# Substitutions in a minibinder against the toxin RelE

The target, addiction module toxin RelE: MRVIAKKTLRQFWERFPDAEDALKSWHAETEAAAWQTPAEVKAQFHSASIVKDSRVVFNICGNKYRLVVKISYKNGIVLIRFVGTHKEYDAVDVEVV

The starting design, a 67-residue minibinder: NLYLEMRRAAKVLYLRIARQYFDSGRMSKESYETLVEVLRMKFADDDESLAEFTKFFLEFLKRTVKQ

Here is the predicted structure of the unmutated complex.
């Protein structure tokens, strides 16, 4: 998959250094992946939540951070919509972020 | 800053080109909406050069535009 935008992940782990290794691992696995369905995402990331409008929520560092993406399976693109703490995520409408 | 203005102009141009392909039926709705979102994100949040930005756009069109 092609991940857009890597800068968002880097800016986050510059603020939260304990997320760096987990986000780099997620990014590497996602770039190498060829997901065609939400089920394939869930099979690779068991704790992921499949959400309406082609969105997926990943847990990073357990429940400490949330990563929300929108996936175009047809185009092989993963759009990073939100990355933040669990508390910041509670204020987000995941279906429209 | 001339470079920032060139990036803004490229974004405007690329959005117009994408719209024309969509309106003419040569690009699917999903591909068009994805490209618009990518163009906006790459402009707002991007360390990439204008050349890399243009390369992405042209490669995306090559894969998604119908003859």
């Amino acid at each position: 998959m092609r991940v857009i935008a890597k800068k968002t992940l880097r800016q986050f782990w510059e603020r939260f250094p304990d997320a760096e290794d987990a986000l780099k691992s997620w990014h590497a696995e996602t770039e190498a992946a060829a997901w065609q369905t939400p089920a394939e995402v869930k099979a690779q990331f068991h704790s992921a939540s499949i959400v309406k409008d082609s969105r997926v929520v990943f847990n990073i560092c357990g429940n400490k951070y949330r990563l929300v993406v929108k996936i175009s399976y047809k185009n092989g693109i993963v759009l990073i919509r939100f990355v933040g703490t669990h508390k910041e995520y509670d204020a987000v409408d995941v279906e429209v972020v | 800053n001339l470079y920032l203005e060139m990036r803004r102009a490229a974004k405007v141009l690329y959005l117009r080109i994408a719209r024309q392909y969509f309106d003419s039926g040569r690009m699917s709705k999903e591909s068009y909406e994805t490209l618009v979102e990518v163009l906006r994100m790459k402009f707002a949040d991007d360390d990439e050069s204008l050349a890399e930005f243009t390369k992405f756009f042209l490669e995306f069109l090559k894969r998604t535009v119908k003859q």

The site on the target combined strand residues, including the hydrophobic I4, I77, L79 and I80 and the basic R2 and R81, with helical stretches bearing K6, K7, R10, K74 and N75.

In the starting design, T34, V38, M41 and K42 of the binder's second helix lay against the strands, with K42 near target R2. Binder S28, E30 and S31 hydrogen-bonded to target K74, S72 and N75, respectively, while binder E37 and D47 formed salt bridges with target K70 and R10. From the third helix, F56 touched target R2, and F60 touched target N75 and I77.

All structures and changes in binding described here were computed, not measured. Every substitution was made in the binder, each time on the running best, initially the starting design.

## E30->Q + V38->W

The binder bearing E30->Q + V38->W was predicted to stick to the target far worse than the starting design. Both positions lay in the second helix, where E30 had bonded to target S72 and V38 had rested on target I4 and I77. The variant could not be placed reliably on the target. Tryptophan may have been too bulky, but there were no new contacts to confirm this.

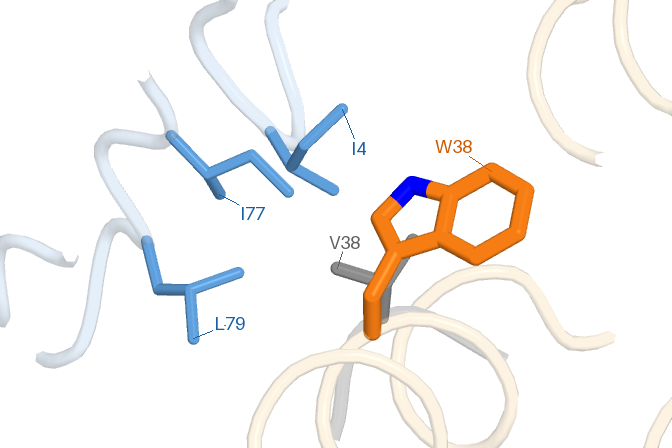
V38->W beside target I4, I77 and L79, with the old side chain gray, the new one orange and target residues blue. These views use one predicted model apiece and draw its polar contacts as dashes; the text counts only contacts that most of the models share.

## E30->H + F60->Y

E30->H + F60->Y was computed to be roughly neutral for binding, and was not kept. Histidine preserved glutamate's contacts with target S72 and K74. Tyrosine retained the ring contacts with target N75 and I77 and added a hydrogen bond to N75. Losses elsewhere, including the bond from binder S28 to target K74, may have offset that gain.

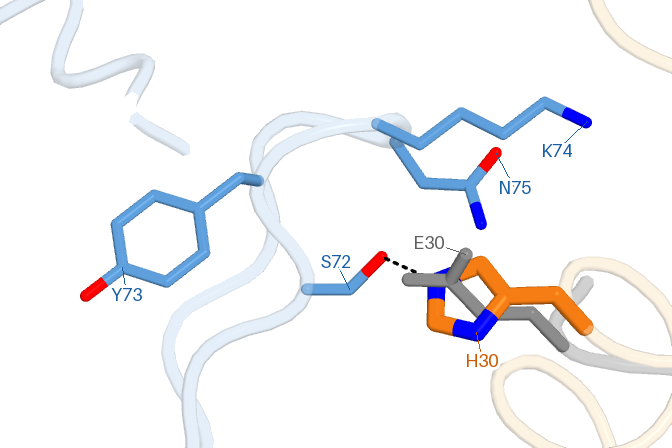
E30->H beside target S72, Y73, K74 and N75.

## K42->M + E48->Y

I'd call K42->M + E48->Y a predicted winner by a large margin, and it became the running best. Methionine kept lysine's contact with target I4 without holding a positive charge near target R2. In the following loop, E48 had made no lasting contact, whereas tyrosine lay against target A5 and K6 and hydrogen-bonded to the K6 backbone. Both relief of repulsion and the new loop contacts plausibly helped, though their shares could not be separated.

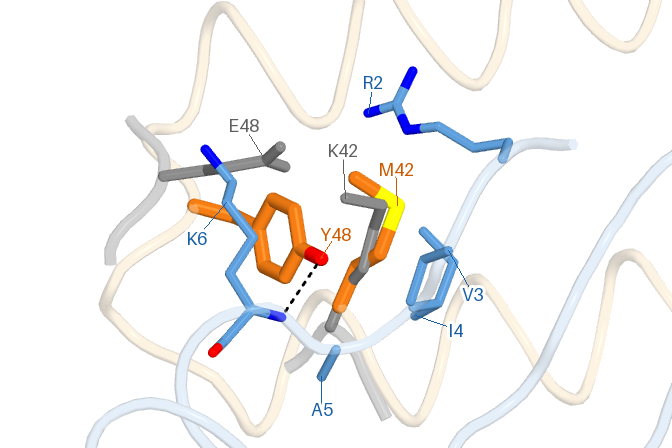
K42->M + E48->Y along target residues R2 to K6.

## V38->A

With V38->A, modelled binding got better, and the substitution was carried forward. Valine had sat against target I4 and I77, whereas alanine only grazed target I4 and L79. Meanwhile, binder F56 gained contact with target I4. A smaller side chain may have let the surrounding surface settle more comfortably, even while contributing less contact itself.

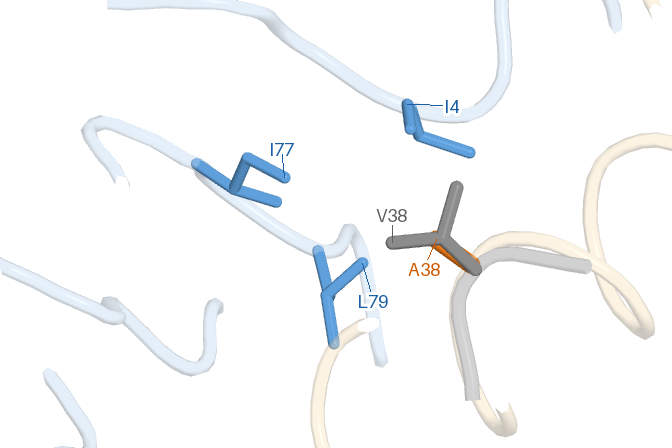
V38->A facing target I4, I77 and L79.

## E37->D + Y48->Q

Relative to the running best, E37->D + Y48->Q was predicted to be detrimental to binding. In the second helix, the shorter aspartate still touched target L79 but lacked the salt bridge that E37 now made with target R81. Glutamine lost tyrosine's hold on target A5 and K6, and binder D45 let go of the neighbouring target backbone. Either substitution could have contributed.

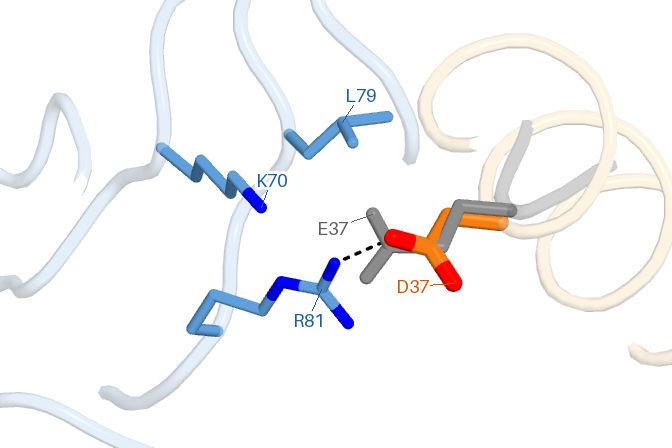
E37->D near target K70, L79 and R81.

## S31->E + D47->E

If S31->E + D47->E was made, the binder was expected to bind far worse. Position 31 traded its hydrogen bond to target N75 for a salt bridge with target K74, while binder S28 and E30 lost their contacts with that lysine. In the loop, E47 kept the salt bridge to target R10. The new charge pair apparently did not repay the disturbance around it.

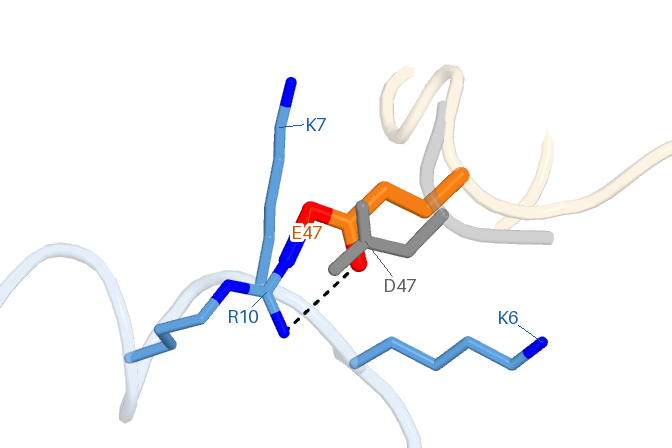
D47->E near target K6, K7 and R10.

## D46->G + E52->R

The binder bearing D46->G + E52->R was predicted to stick worse than the running best. Loop residue D46 had paired with target K7, and third-helix E52 with target K6. Both salt bridges disappeared, as did the bonds from binder D45 and Y48 to the K6 backbone. Removing acids and adding a positive charge probably suited this basic patch poorly.

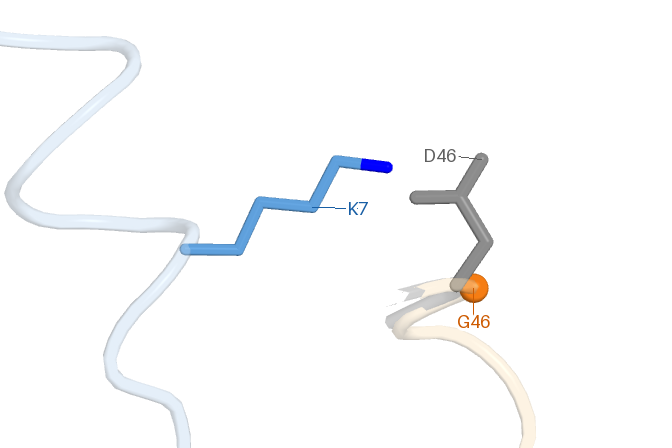
D46->G beside target K7.

## S31->Q + F56->Y

S31->Q + F56->Y was strongly unfavorable for computed binding. Glutamine lay against target K74 and N75 and bonded to N75 through its backbone, but binder S28 and E30 again lost K74. In the third helix, Y56 kept phenylalanine's contact with target R2 while leaving the hydrophobic target I4 and I77. Crowding at 31 or added polarity at 56 may have outweighed the contacts gained by binder A38 and Y48.

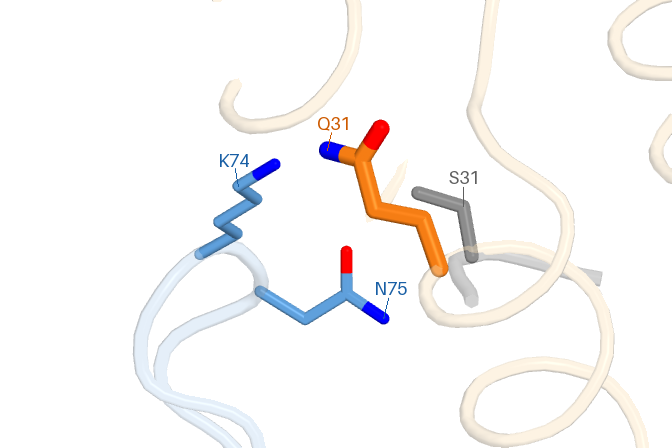
S31->Q beside target K74 and N75.

## Y48->Q

I'd call Y48->Q a loser for predicted binding. Glutamine merely brushed target R2, giving up tyrosine's contacts with target A5 and K6. Binder D45 and E52 also lost their bonds to K6. This single substitution isolated the value of the tyrosine, which seemed to steady its neighbours as well as touch the target.

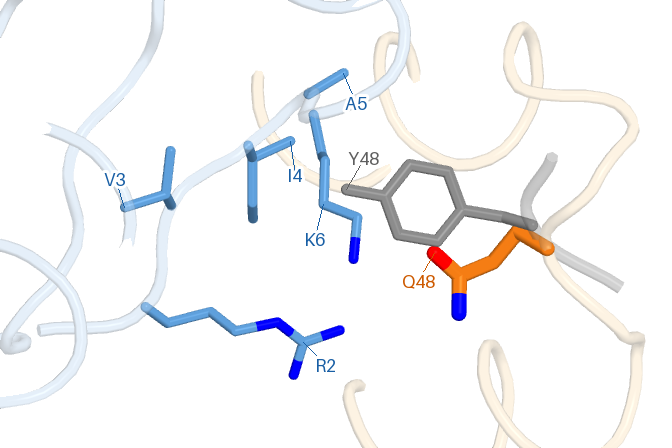
Y48->Q along target residues R2 to K6.

## E30->A + D47->F

When it came to E30->A + D47->F, modelled binding got far worse. Alanine, short and nonpolar, lost glutamate's contacts with target S72 and K74. Phenylalanine leaned on target K6 but could not replace aspartate's salt bridge to target R10. Losing polar interactions in separate parts of the site was the likely cost.

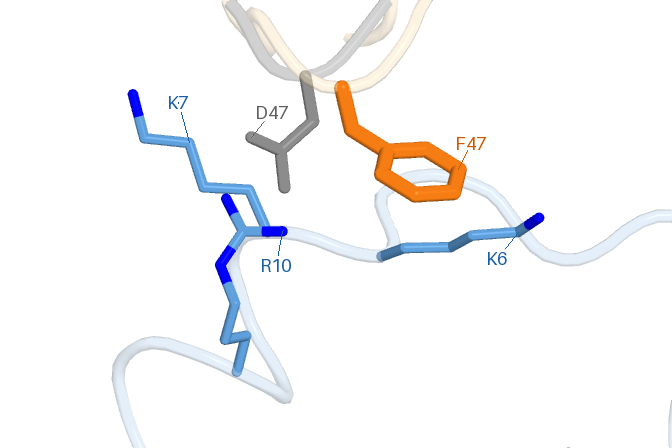
D47->F near target K6, K7 and R10.

## S28->D + E37->D

S28->D + E37->D was predicted to be beneficial for binding, and both substitutions joined the running best. In the loop before the second helix, aspartate turned serine's hydrogen bond with target K74 into a salt bridge. D37 stayed against target L79 but gave up the bridge to target R81. The new charge pair offered the readier explanation, although neither substitution was tested alone.

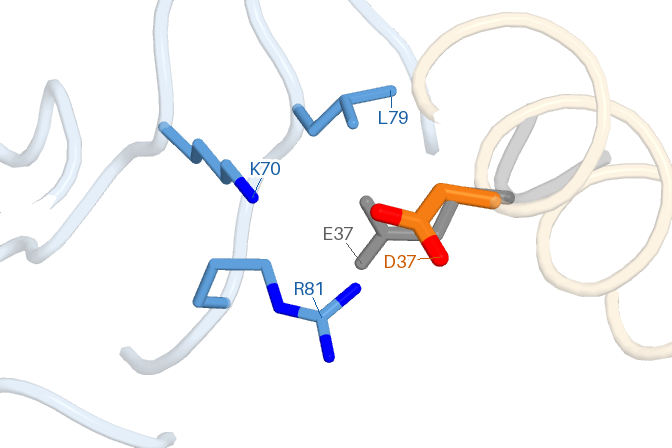
E37->D beside target K70, L79 and R81.

## S31->Y + D37->M

With S31->Y + D37->M made, the binder was expected to bind far worse. Methionine spread across target K70, L79 and R81, but tyrosine exchanged serine's hydrogen bond to target N75 for contact with target K74. Binder E30 also lost its bond to target S72, and binder T34 left target I77. The large ring may have unsettled this end of the helix.

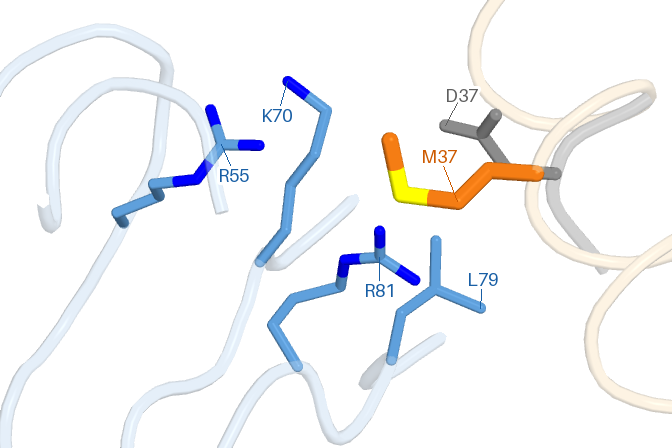
D37->M among target R55, K70, L79 and R81.

## D28->H + A38->E

The binder bearing D28->H + A38->E was predicted to stick far worse than the running best. No trustworthy bound arrangement emerged, leaving only chemistry as a guide. Histidine removed the acid that had paired with target K74, and glutamate put a larger, charged group where alanine had faced the hydrophobic target I4 and L79.

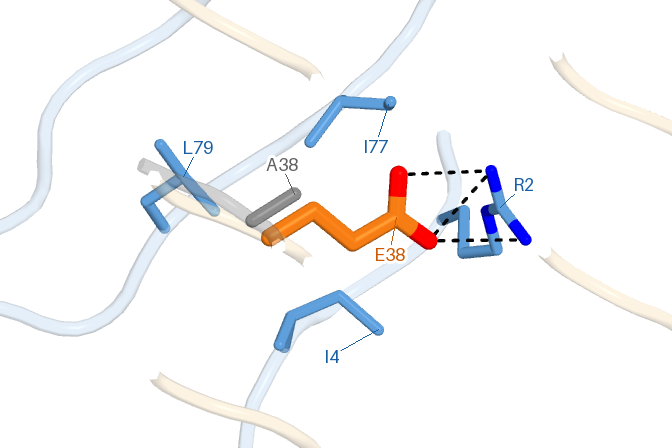
A38->E near target R2, I4, I77 and L79.

## S31->M + D47->Q

S31->M + D47->Q was computed to be highly unfavorable for binding. Methionine touched target K74 but lost serine's hydrogen bond to target N75. Uncharged glutamine only skimmed target R10, where aspartate had formed a salt bridge. Both losses probably mattered, in unknown proportion.

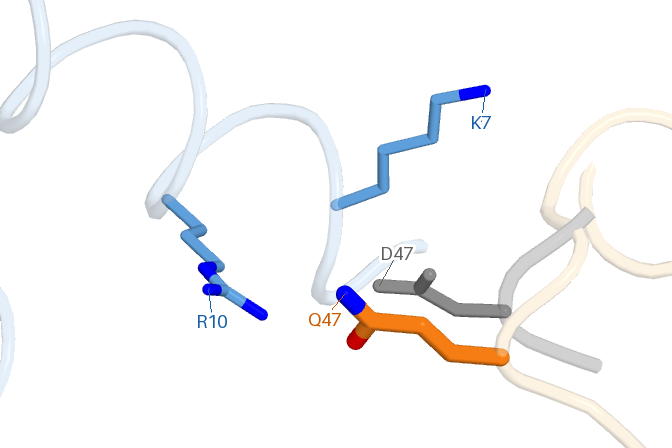
D47->Q beside target K7 and R10.

## M42->R + Y48->F

I'd call M42->R + Y48->F a heavy loser for predicted binding. Arginine kept methionine's contact with target I4 but returned a positive charge to the vicinity of target R2. Phenylalanine, lacking tyrosine's hydroxyl, lost the bond to the target K6 backbone and found no stable contact. This suggested renewed repulsion, a need for more than a ring at 48, or both.

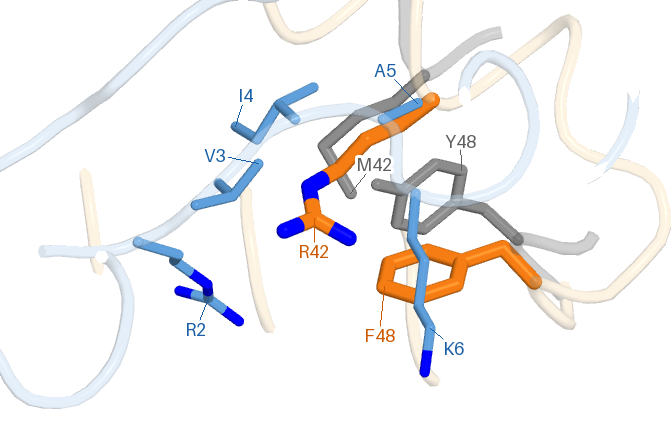
M42->R + Y48->F along target residues R2 to K6.

## M41->Q + D45->E

As for M41->Q + D45->E, modelled binding got far worse. Methionine had covered target I4, L79 and I80, whereas glutamine offered only a hydrogen bond to the I80 backbone. In the loop, the longer E45 kept aspartate's bond to the target K7 backbone and reached target T8, but lost the K6 backbone. The new hydrogen bonds seemed a poor exchange for the hydrophobic cover and original loop fit.

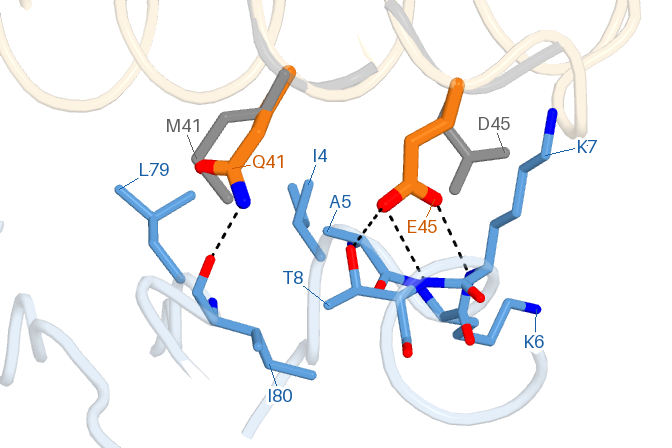
M41->Q + D45->E near target residues I4 to T8, L79 and I80.

## D28->S + Y48->E

Relative to the running best, D28->S + Y48->E was expected to be detrimental to binding. Serine returned the salt bridge with target K74 to a hydrogen bond. Glutamate paired with target R2 but abandoned tyrosine's contacts with target A5 and K6. That pairing apparently could not cover the combined losses.

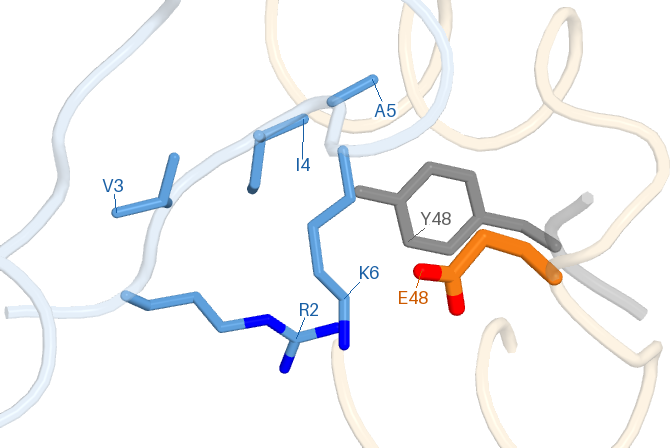
Y48->E along target residues R2 to K6.

## D45->F + E52->Y

If D45->F + E52->Y was made, the binder was predicted to bind worse. Phenylalanine still touched target A5 and K7 but could not make aspartate's hydrogen bonds to the target backbone. Y52 bonded to target R2 in place of glutamate's salt bridge with target K6. Binder D47 and Y48 also lost their holds on target R10 and K6, suggesting a wider disturbance of the loop.

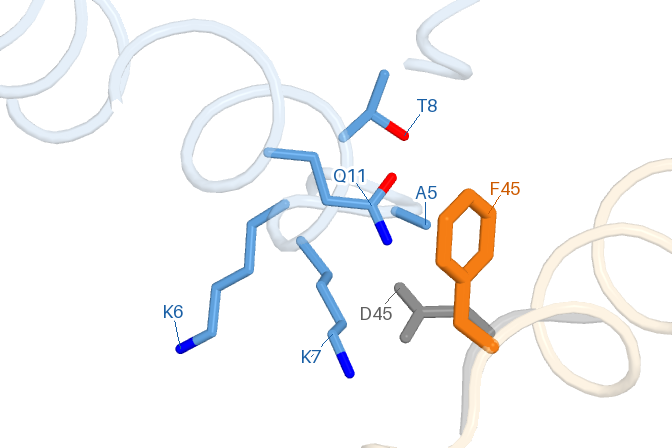
D45->F near target A5, K6, K7, T8 and Q11.

## D45->Y

The binder bearing D45->Y alone was computed to stick worse than the running best. Tyrosine lay across target A5, K7 and T8 without reproducing aspartate's bonds to the K6 and K7 backbone. Again, binder D47 lost its bridge to target R10 and Y48 left target K6. The small acid probably anchored the loop in a way that a ring could not.

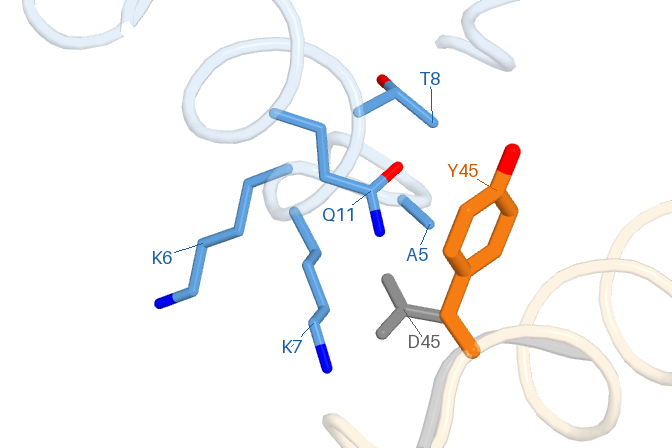
D45->Y near target A5, K6, K7, T8 and Q11.

## The final design and what RelE wants

The best design overall carried S28->D + E37->D + V38->A + K42->M + E48->Y. It was predicted to bind far better than the starting design, and its interface was modelled with confidence.

Its sequence: NLYLEMRRAAKVLYLRIARQYFDSGRMDKESYETLVDALRMMFADDDYSLAEFTKFFLEFLKRTVKQ

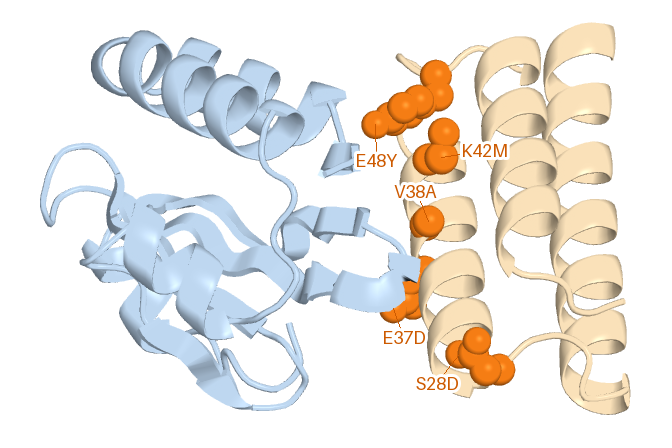
The whole final complex, with the target pale blue, the binder pale orange and the side chains that differ from the start as orange spheres.

Over the target's strands, the predictions favored a hydrophobic binder surface of M41, M42, F56 and F60, supported by T34 and D37, covering target I4, I77, L79 and I80. Binder position 38 did best small: alanine improved on valine by itself, while variants with tryptophan or glutamate fared far worse.

Around target S72, K74 and N75, they favored an acid at binder 28, a hydrogen-bonding side chain at 30 and serine at 31. Every variant that enlarged 31 fared far worse, though each carried another substitution.

At target A5, K6, K7 and R10, they favored the binder's acidic D45, D46, D47 and E52 together with Y48. The evidence was firmest for D45 and Y48, which both bonded to the target backbone and were each replaced alone at a cost.

The predictions argued against bulk at binder 31 or 38, positive charge at 42 or 52, a polar residue at 41, and loss of the loop's acids or its tyrosine. An added contact seldom improved predicted binding when it displaced the contacts of its neighbours.